Reshaping a nanobody against Ralstonia elongation factor Tu

A tryptophan on a beta strand was the landmark of this site on elongation factor Tu from Ralstonia. Around it lay a mixture of nonpolar side chains, acidic groups and accessible backbone.

The target sequence was: MKPDAIIKVRFFTTAEGGRNTAVEGQFYACPLFVEGEGQGFDCRLLLEGQRLELGSTYEVPVKFLYREPALSKLAVGKHVLLWEGRDVAKGQVIKIADEP

The binder, a nanobody, began as: QVQLVESGGGLVQAGGSLRLSCAASGFTYKIYYMYWYRQAPGKEREWVAAIYTGDGSTRYADSVKGRFTISRDNAKNTVYLQMNSLKPEDTAVYYCNVLTGREGGDGEFYWGQGTQVTVSA

Predicted structure:
């Protein structure tokens, strides 16, 4: 699956109010929110079997459910939050794919 | 068989209200997120509101915040969208969407067929 962007992401620790468990599997799906924007963009982090430990930072490819609306609001350096009823991770866009 | 069935759409004058419903059935995996999306003619489908089924927490697009309320039936996989103070720009096909599977891991998105909302000036 070709990614739409790459983000540097850190899932909060449980003590910080984040998840109780690390994320792992082929992908992790959730709403993503971009700083300064008032809508969510559903996405998948493409994990390819990687385990993302809470509190650690990873560079992770992202695919959006609807690419163009999401990318219209993204730029390298923009901050993002991942949401599971509460913010569970913060990230920063480090690359945006040229074409789908 | 998995089904999402939206209802409650219709024609309403600006300033009016509508309540949409979406009944989810046939799912074997737990539903973690329930959503409303909408698609106006000639535009891409856009996110409107989400509810996290774990604790009932909600989040809204700024364009609808304060006017729309997403809610869920505690006993059923049914999600509602109460739409107040409707504007012509709210005209769209409204879609129910759910994300199922393992929370925080692999998940599948499922879509309903949509219900038309038309707000006249």
């Amino acid at each position: 699956m070709k990614p739409d962007a790459i983000i540097k992401v850190r899932f909060f620790t449980t003590a910080e109010g984040g998840r109780n468990t690390a994320v792992e599997g082929q992908f992790y799906a959730c709403p993503l929110f971009v700083e300064g924007e008032g809508q969510g963009f559903d996405c998948r982090l493409l994990l390819e079997g990687q385990r993302l430990e809470l509190g650690s930072t990873y560079e992770v490819p992202v695919k959006f459910l609807y690419r163009e609306p999401a990318l219209s609001k993204l730029a390298v350096g923009k901050h993002v939050l991942l949401w599971e009823g509460r913010d569970v991770a913060k990230g920063q866009v480090i690359k945006i794919a040229d074409e789908p | 068989q998995v089904q999402l069935v939206e209802s409650g759409g219709g024609l309403v004058q600006a300033g009016g209200s509508l309540r949409l419903s979406c009944a989810a059935s046939g799912f074997t995996y737990k539903i973690y997120y329930m959503y409303w999306y909408r698609q106006a003619p000639g535009k891409e489908r856009e996110w409107v509101a989400a509810i996290y089924t774990g604790d009932g927490s909600t989040r809204y697009a700024d364009s609808v915040k304060g006017r729309f309320t997403i809610s869920r039936d505690n006993a059923k996989n049914t999600v509602y969208l109460q739409m107040n103070s409707l504007k012509p720009e709210d005209t769209a096909v409204y879609y129910c969407n759910v994300l199922t599977g393992r929370e925080g891991g692999d998940g599948e998105f499922y879509w309903g067929q949509g219900t038309q909302v038309t707000v006249s000036a």

Every structure and every shift in binding came from computation, not measurement. Residues were numbered sequentially along each chain, not by an antibody scheme.

Initially, the binder's CDR1 and CDR2 loops gathered around that tryptophan, target Trp83. Its framework met target Asp42 and Tyr66, while CDR3 reached target Phe27, Ala29 and Leu65. Each trial made one or more swaps in the running best binder.

Trial 1 was Y33K+F109L. Binder Tyr33 in CDR1 had touched target Pro31, Trp83 and Glu84 and hydrogen-bonded to the Trp83 backbone; binder Phe109 in CDR3 had met target Asp42 and Leu65. So altered, the binder was predicted to bind far less readily. No reliable pose emerged. Losing aromatic surface probably hurt, though neither swap could be blamed alone.

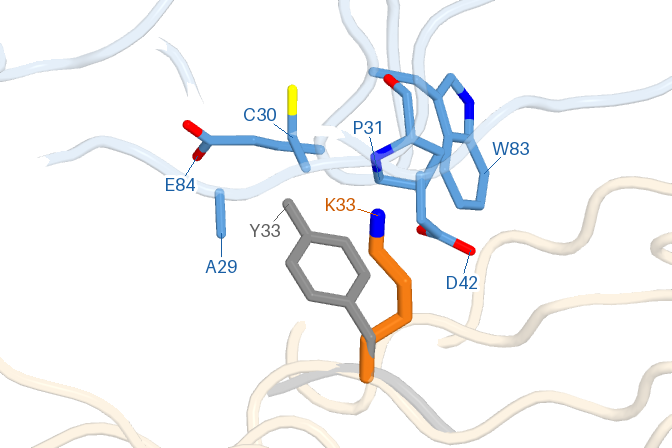
Y33K is overlaid on the earlier pose near target Pro31 and Trp83, with the old side chain gray, the new orange and target residues blue. In every panel, a dashed line is a polar contact in that particular model; a bond that most other predictions lack is treated as absent in the text.

Trial 2 was Y35L+R59E. Binder Tyr35 in CDR1 had touched target Pro31 and hydrogen-bonded to Asp42; binder Arg59 in CDR2 had lain against target Phe33 and Trp83, forming a salt bridge with Asp87. Per the model, binding moved sharply downward. The variant could not be placed with confidence. Glutamate might have repelled target Asp87, but the lost ring was also a suspect.

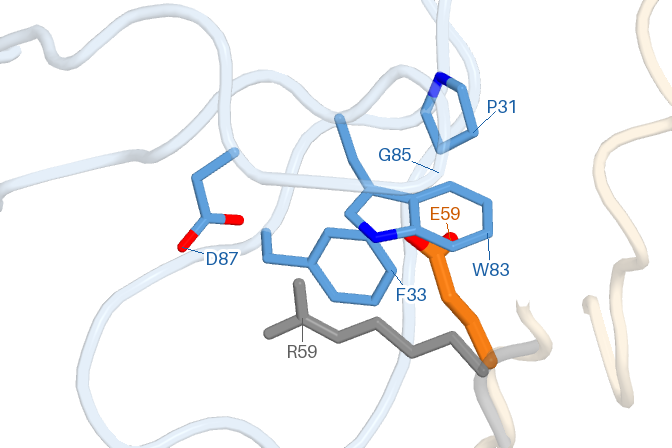
R59E is overlaid on the earlier pose near target Phe33, Trp83 and Asp87.

Trial 3, F109Y, added a hydroxyl to the ring resting on target Asp42 and Leu65. All told, the variant was predicted to bind about the same. Tyrosine kept those neighbors, and its hydroxyl apparently found no partner.

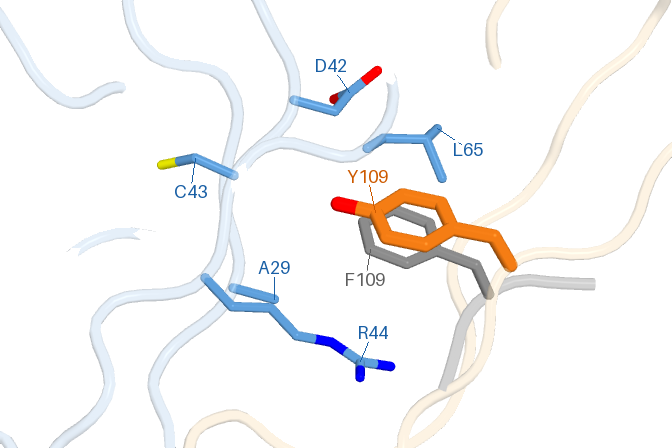
F109Y is shown with target Asp42 and Leu65.

Trial 4, A50L, enlarged a CDR2 alanine that grazed target Trp83. If tested, it was expected to come out level with the running best. Leucine filled in against target Pro31, Phe33 and Trp83, but binder Asp106 lost its hold on target Gln26, perhaps cancelling the gain.

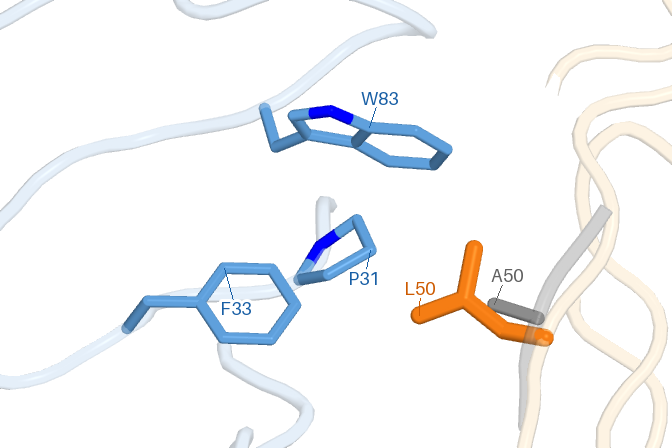
A50L is shown with target Pro31, Phe33 and Trp83.

Trial 5, S57Q, replaced a CDR2 serine that touched target Trp83 and hydrogen-bonded to the Gly85 backbone. The swap was computed to be neutral for binding. Glutamine merely leaned on target Gly85, but a new salt bridge from binder Glu108 to target Arg44 may have compensated.

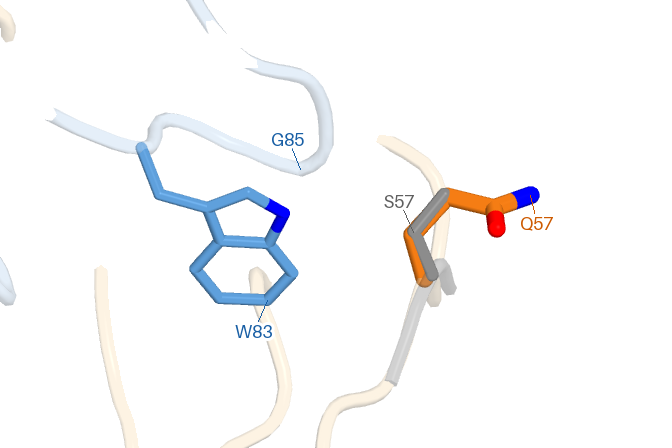
S57Q is shown with target Trp83 and Gly85.

Trial 6, R59F, exchanged the arginine spanning target Phe33, Trp83 and Asp87. The modelled binder now bound far less readily, with no dependable pose. A ring apparently could not replace arginine's combination of a long packing surface and a positive tip.

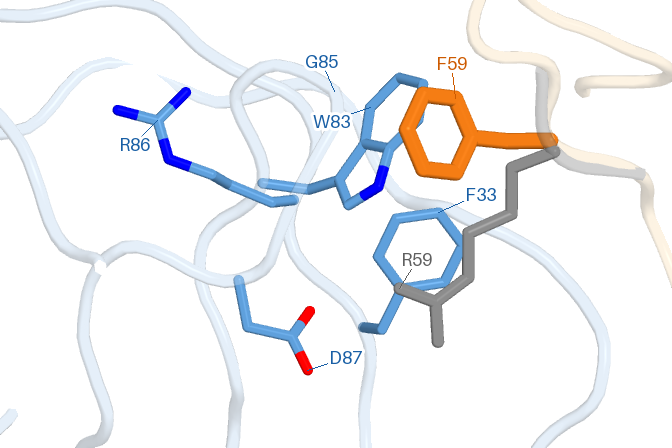
R59F is overlaid on the earlier pose near target Phe33, Trp83 and Asp87.

Trial 7, Y35R, replaced the tyrosine against target Pro31 and Asp42. Predicted binding fell steeply, and no convincing pose was found. Although arginine can pair with aspartate, this spot seemed to need a ring more than a charge.

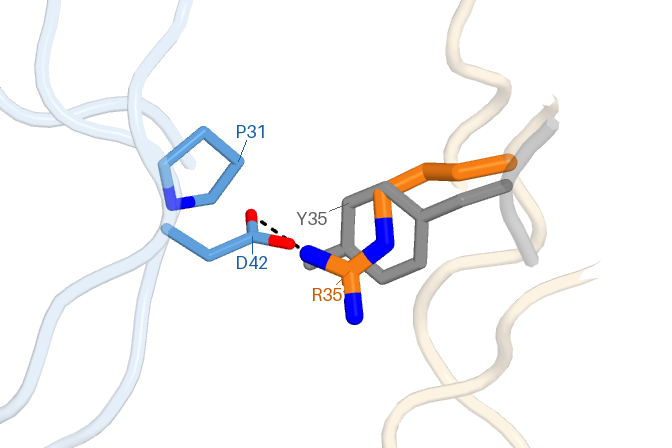
Y35R is shown with target Pro31 and Asp42.

Trial 8, L99I, still on the starting design, reshaped a CDR3 leucine touching target Ala29. Overall, the variant was predicted to bind more strongly, and it became the running best. Isoleucine also reached target Cys30, binder Phe109 gained target Cys43 and Arg44, and binder Asn97 hydrogen-bonded to target Tyr66. Branching nearer the backbone may have seated these particular neighbors better.

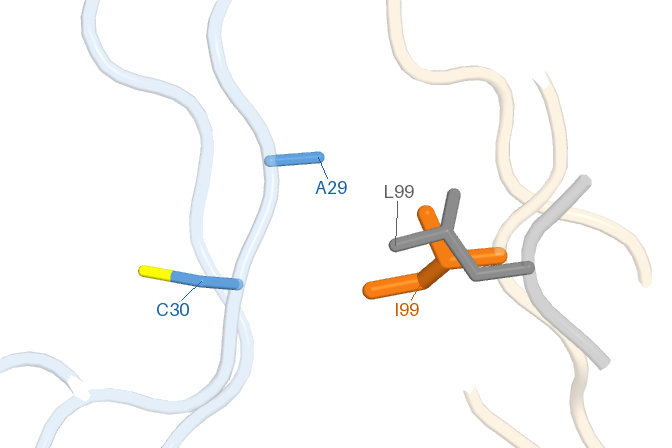
L99I is shown with target Ala29 and Cys30.

Trial 9 repeated F109Y, now alongside binder Ile99, where the phenylalanine touched target Ala29, Asp42, Cys43, Arg44 and Leu65. In a test, it would be expected to finish far behind the running best. The pose shifted, and tyrosine retained only target Asp42 and Leu65. This snugger arrangement apparently had no room for the hydroxyl.

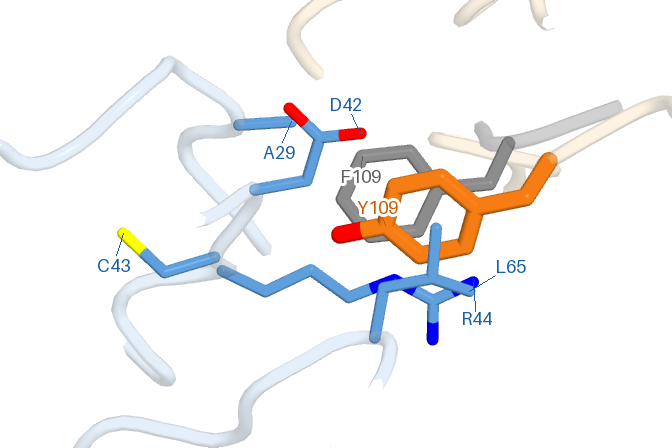
F109Y is shown with target Ala29, Asp42, Cys43, Arg44 and Leu65.

Trial 10, D106E, lengthened a CDR3 aspartate hydrogen-bonded to the backbone of target Gln26 and Phe27. The swap was predicted to be unfavorable. Glutamate only brushed target Phe27, and binder Ile99 lost target Ala29 and Cys30. The extra methylene probably pushed the loop out of position.

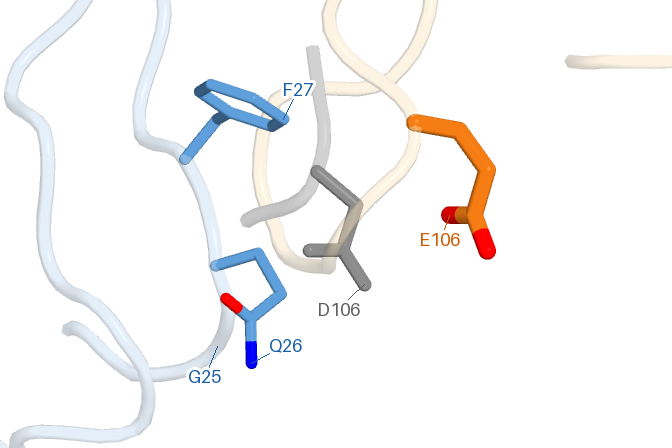
D106E is shown with target Gly25, Gln26 and Phe27.

Trial 11 was Y35F+F109Y. Binder Tyr35 had hydrogen-bonded to target Asp42, which binder Phe109 also touched. With both swaps, the binder was predicted to bind more readily, and both were carried forward. Binder Phe35 still rested on target Pro31 and Asp42, while binder Tyr109 hydrogen-bonded to the backbone of target Cys43. Removing one hydroxyl may have accommodated the other, though Y35F was never tried alone.

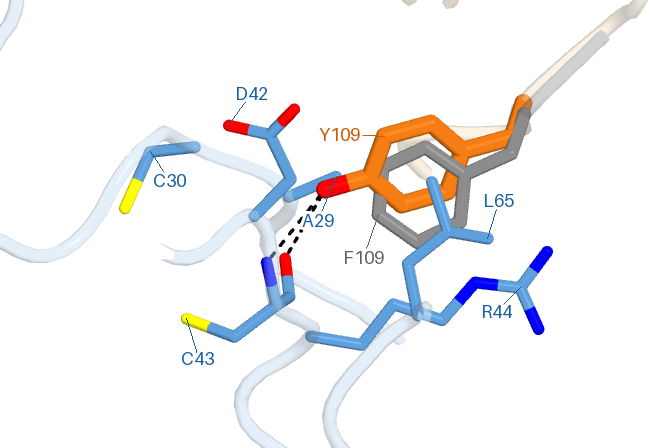
F109Y is shown with target Cys30, Asp42, Cys43 and Leu65.

Trial 12, G101R, replaced a CDR3 glycine that had no lasting target contact. Per the model, binding dropped far below the running best. Arginine reached target Tyr28 and the Ala29 backbone but sat near target Arg19, and other CDR3 bonds disappeared. Charge repulsion or lost glycine flexibility could have been responsible.

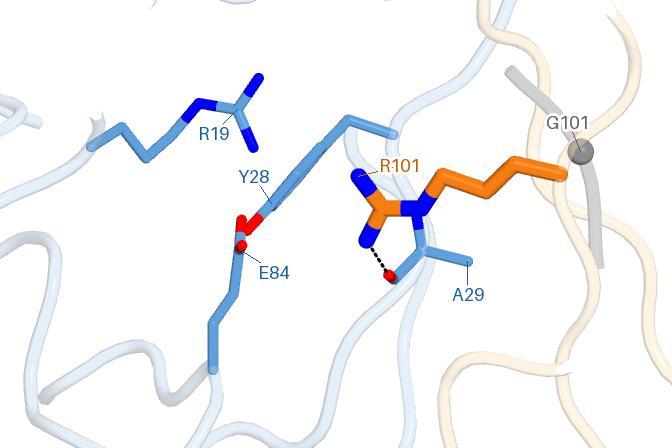
G101R is shown with target Arg19, Tyr28 and Ala29.

Trial 13 was Y52L+G107S. Binder Tyr52 in CDR2 had covered target Trp83, Glu84 and Gly85; binder Gly107 in CDR3 had skimmed target Phe27, Ala29 and Arg44. All told, the variant was computed to bind far more weakly. Both new residues made only glancing contact, and binder Ser57 and Asp106 lost bonds to the target backbone. Either swap might have loosened the fit.

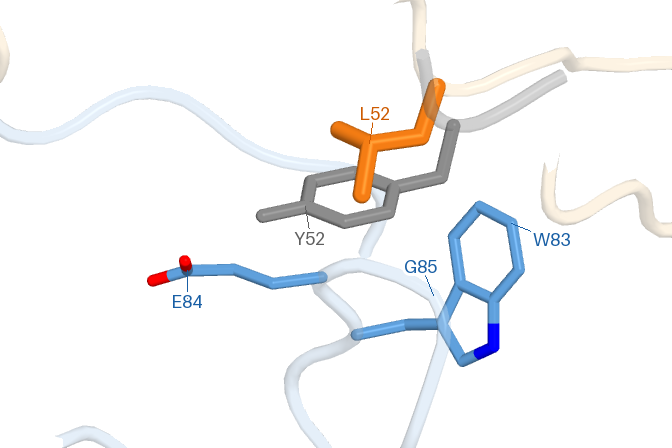
Y52L is shown with target Trp83, Glu84 and Gly85.

Trial 14, Y32D+Y52L, changed a CDR1 tyrosine without a regular target partner along with the tyrosine covering target Trp83. If tested, it was expected to trail the running best. Binder Asp32 also found no steady partner, while binder Leu52 met target Glu84 and Gly85 but missed Trp83, a plausible cost.

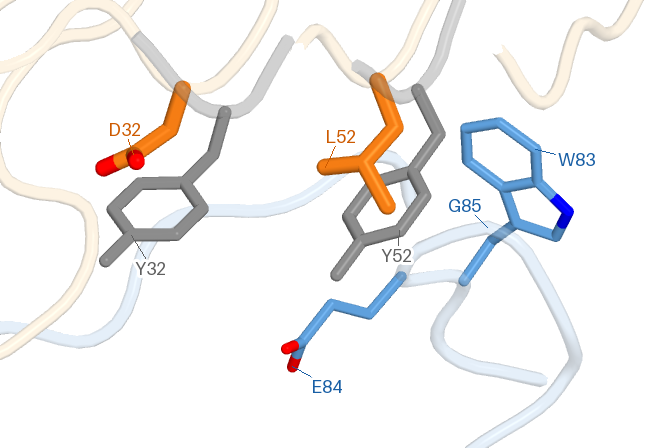
Y32D+Y52L is shown with target Trp83, Glu84 and Gly85.

Trial 15 isolated Y52L, removing the ring from target Trp83, Glu84 and Gly85. The swap was predicted to be strongly unfavorable. Leucine scarcely reached the latter two, and binder Ser57 lost its bond to target Gly85, suggesting that the broad ring also steadied its neighbors. The contacts did not clearly explain why adding Y32D had softened the loss.

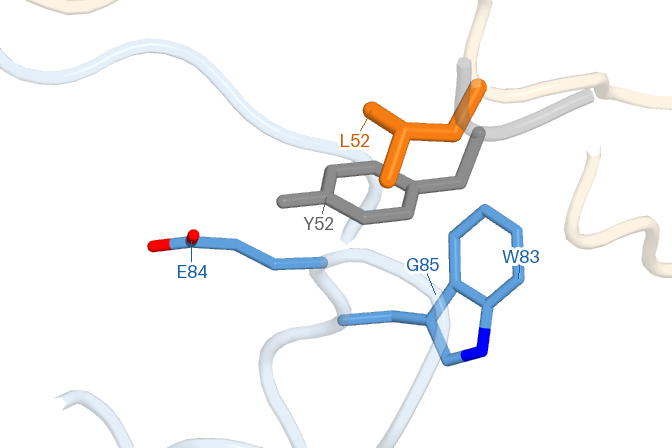
Y52L is shown beside target Trp83, Glu84 and Gly85.

Trial 16, I99L, restored leucine where isoleucine touched target Ala29. Modelled binding moved upward, making this the running best. Leucine kept that contact, binder Tyr109 added a hydrogen bond to the backbone of target Cys30, and binder Arg59 recovered the salt bridge to target Asp87 lost in trial 11. The preferred isomer apparently depended on the rings at binder positions 35 and 109.

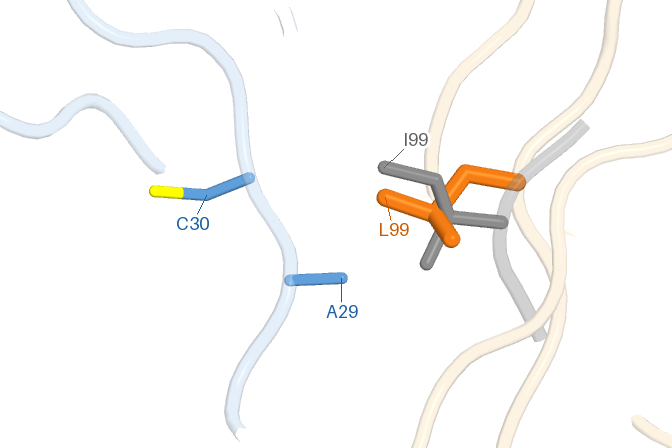
I99L is shown with target Ala29 and Cys30.

Trial 17 was T58G+Y109F. Binder Thr58 in CDR2 had grazed target Trp83, and binder Tyr109 had bonded to the backbone of target Cys30 and Cys43. On balance, the variant was predicted to bind more weakly. Glycine still grazed target Trp83, while phenylalanine met target Asp42, Cys43 and Leu65 without hydrogen bonds. The missing hydroxyl was a likely cause, though a looser CDR2 could have contributed.

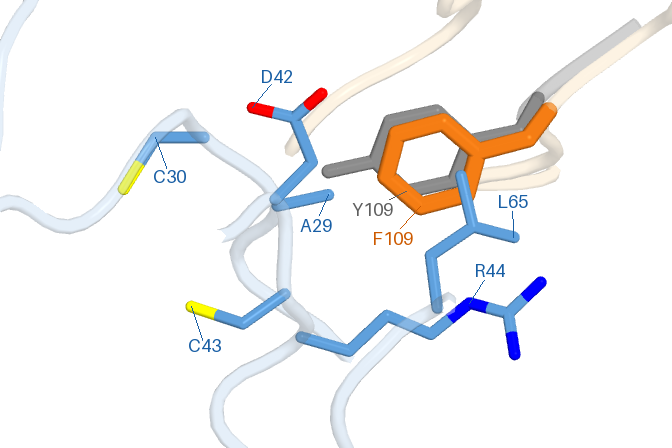
Y109F is shown with target Cys30, Asp42, Cys43 and Leu65.

The best design overall came from trial 16. It differed from the start only by Y35F+F109Y, yet was predicted to bind far better, with a confidently modelled interface.

Its sequence was: QVQLVESGGGLVQAGGSLRLSCAASGFTYKIYYMFWYRQAPGKEREWVAAIYTGDGSTRYADSVKGRFTISRDNAKNTVYLQMNSLKPEDTAVYYCNVLTGREGGDGEYYWGQGTQVTVSA

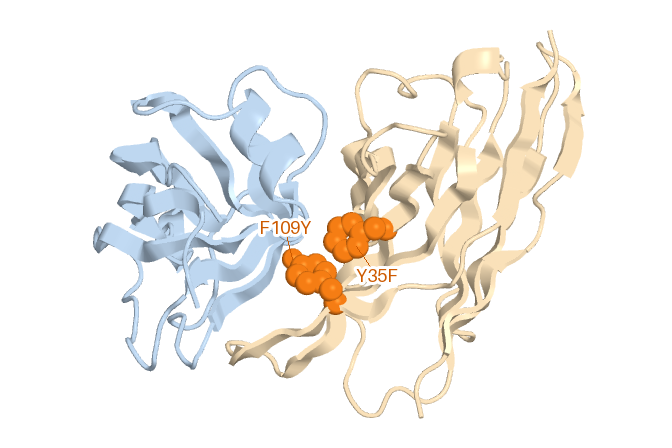
The final complex is shown with the target pale blue, the binder pale orange and the Y35F+F109Y side chains as orange spheres.

Around target Trp83, the predictions favored a binder with aromatic Tyr52 and with Arg59 reaching target Asp87; binder Tyr33 probably mattered too, though it was never changed alone. Around target Asp42, they favored binder Phe35 and Tyr109 together, with the hydroxyl directed at the target backbone and, given that pair, binder Leu99 against target Ala29. Binder framework residues Tyr37 and Trp47 also bonded to target Asp42 but went untested. In CDR3, short Asp106 and flexible Gly101 were preferred, while extra bulk at binder positions 50 and 57 offered no gain. The predictions argued against losing the binder's rings at 35 or 52, removing its positive charge at 59, lengthening its acid at 106, or placing an arginine near target Arg19.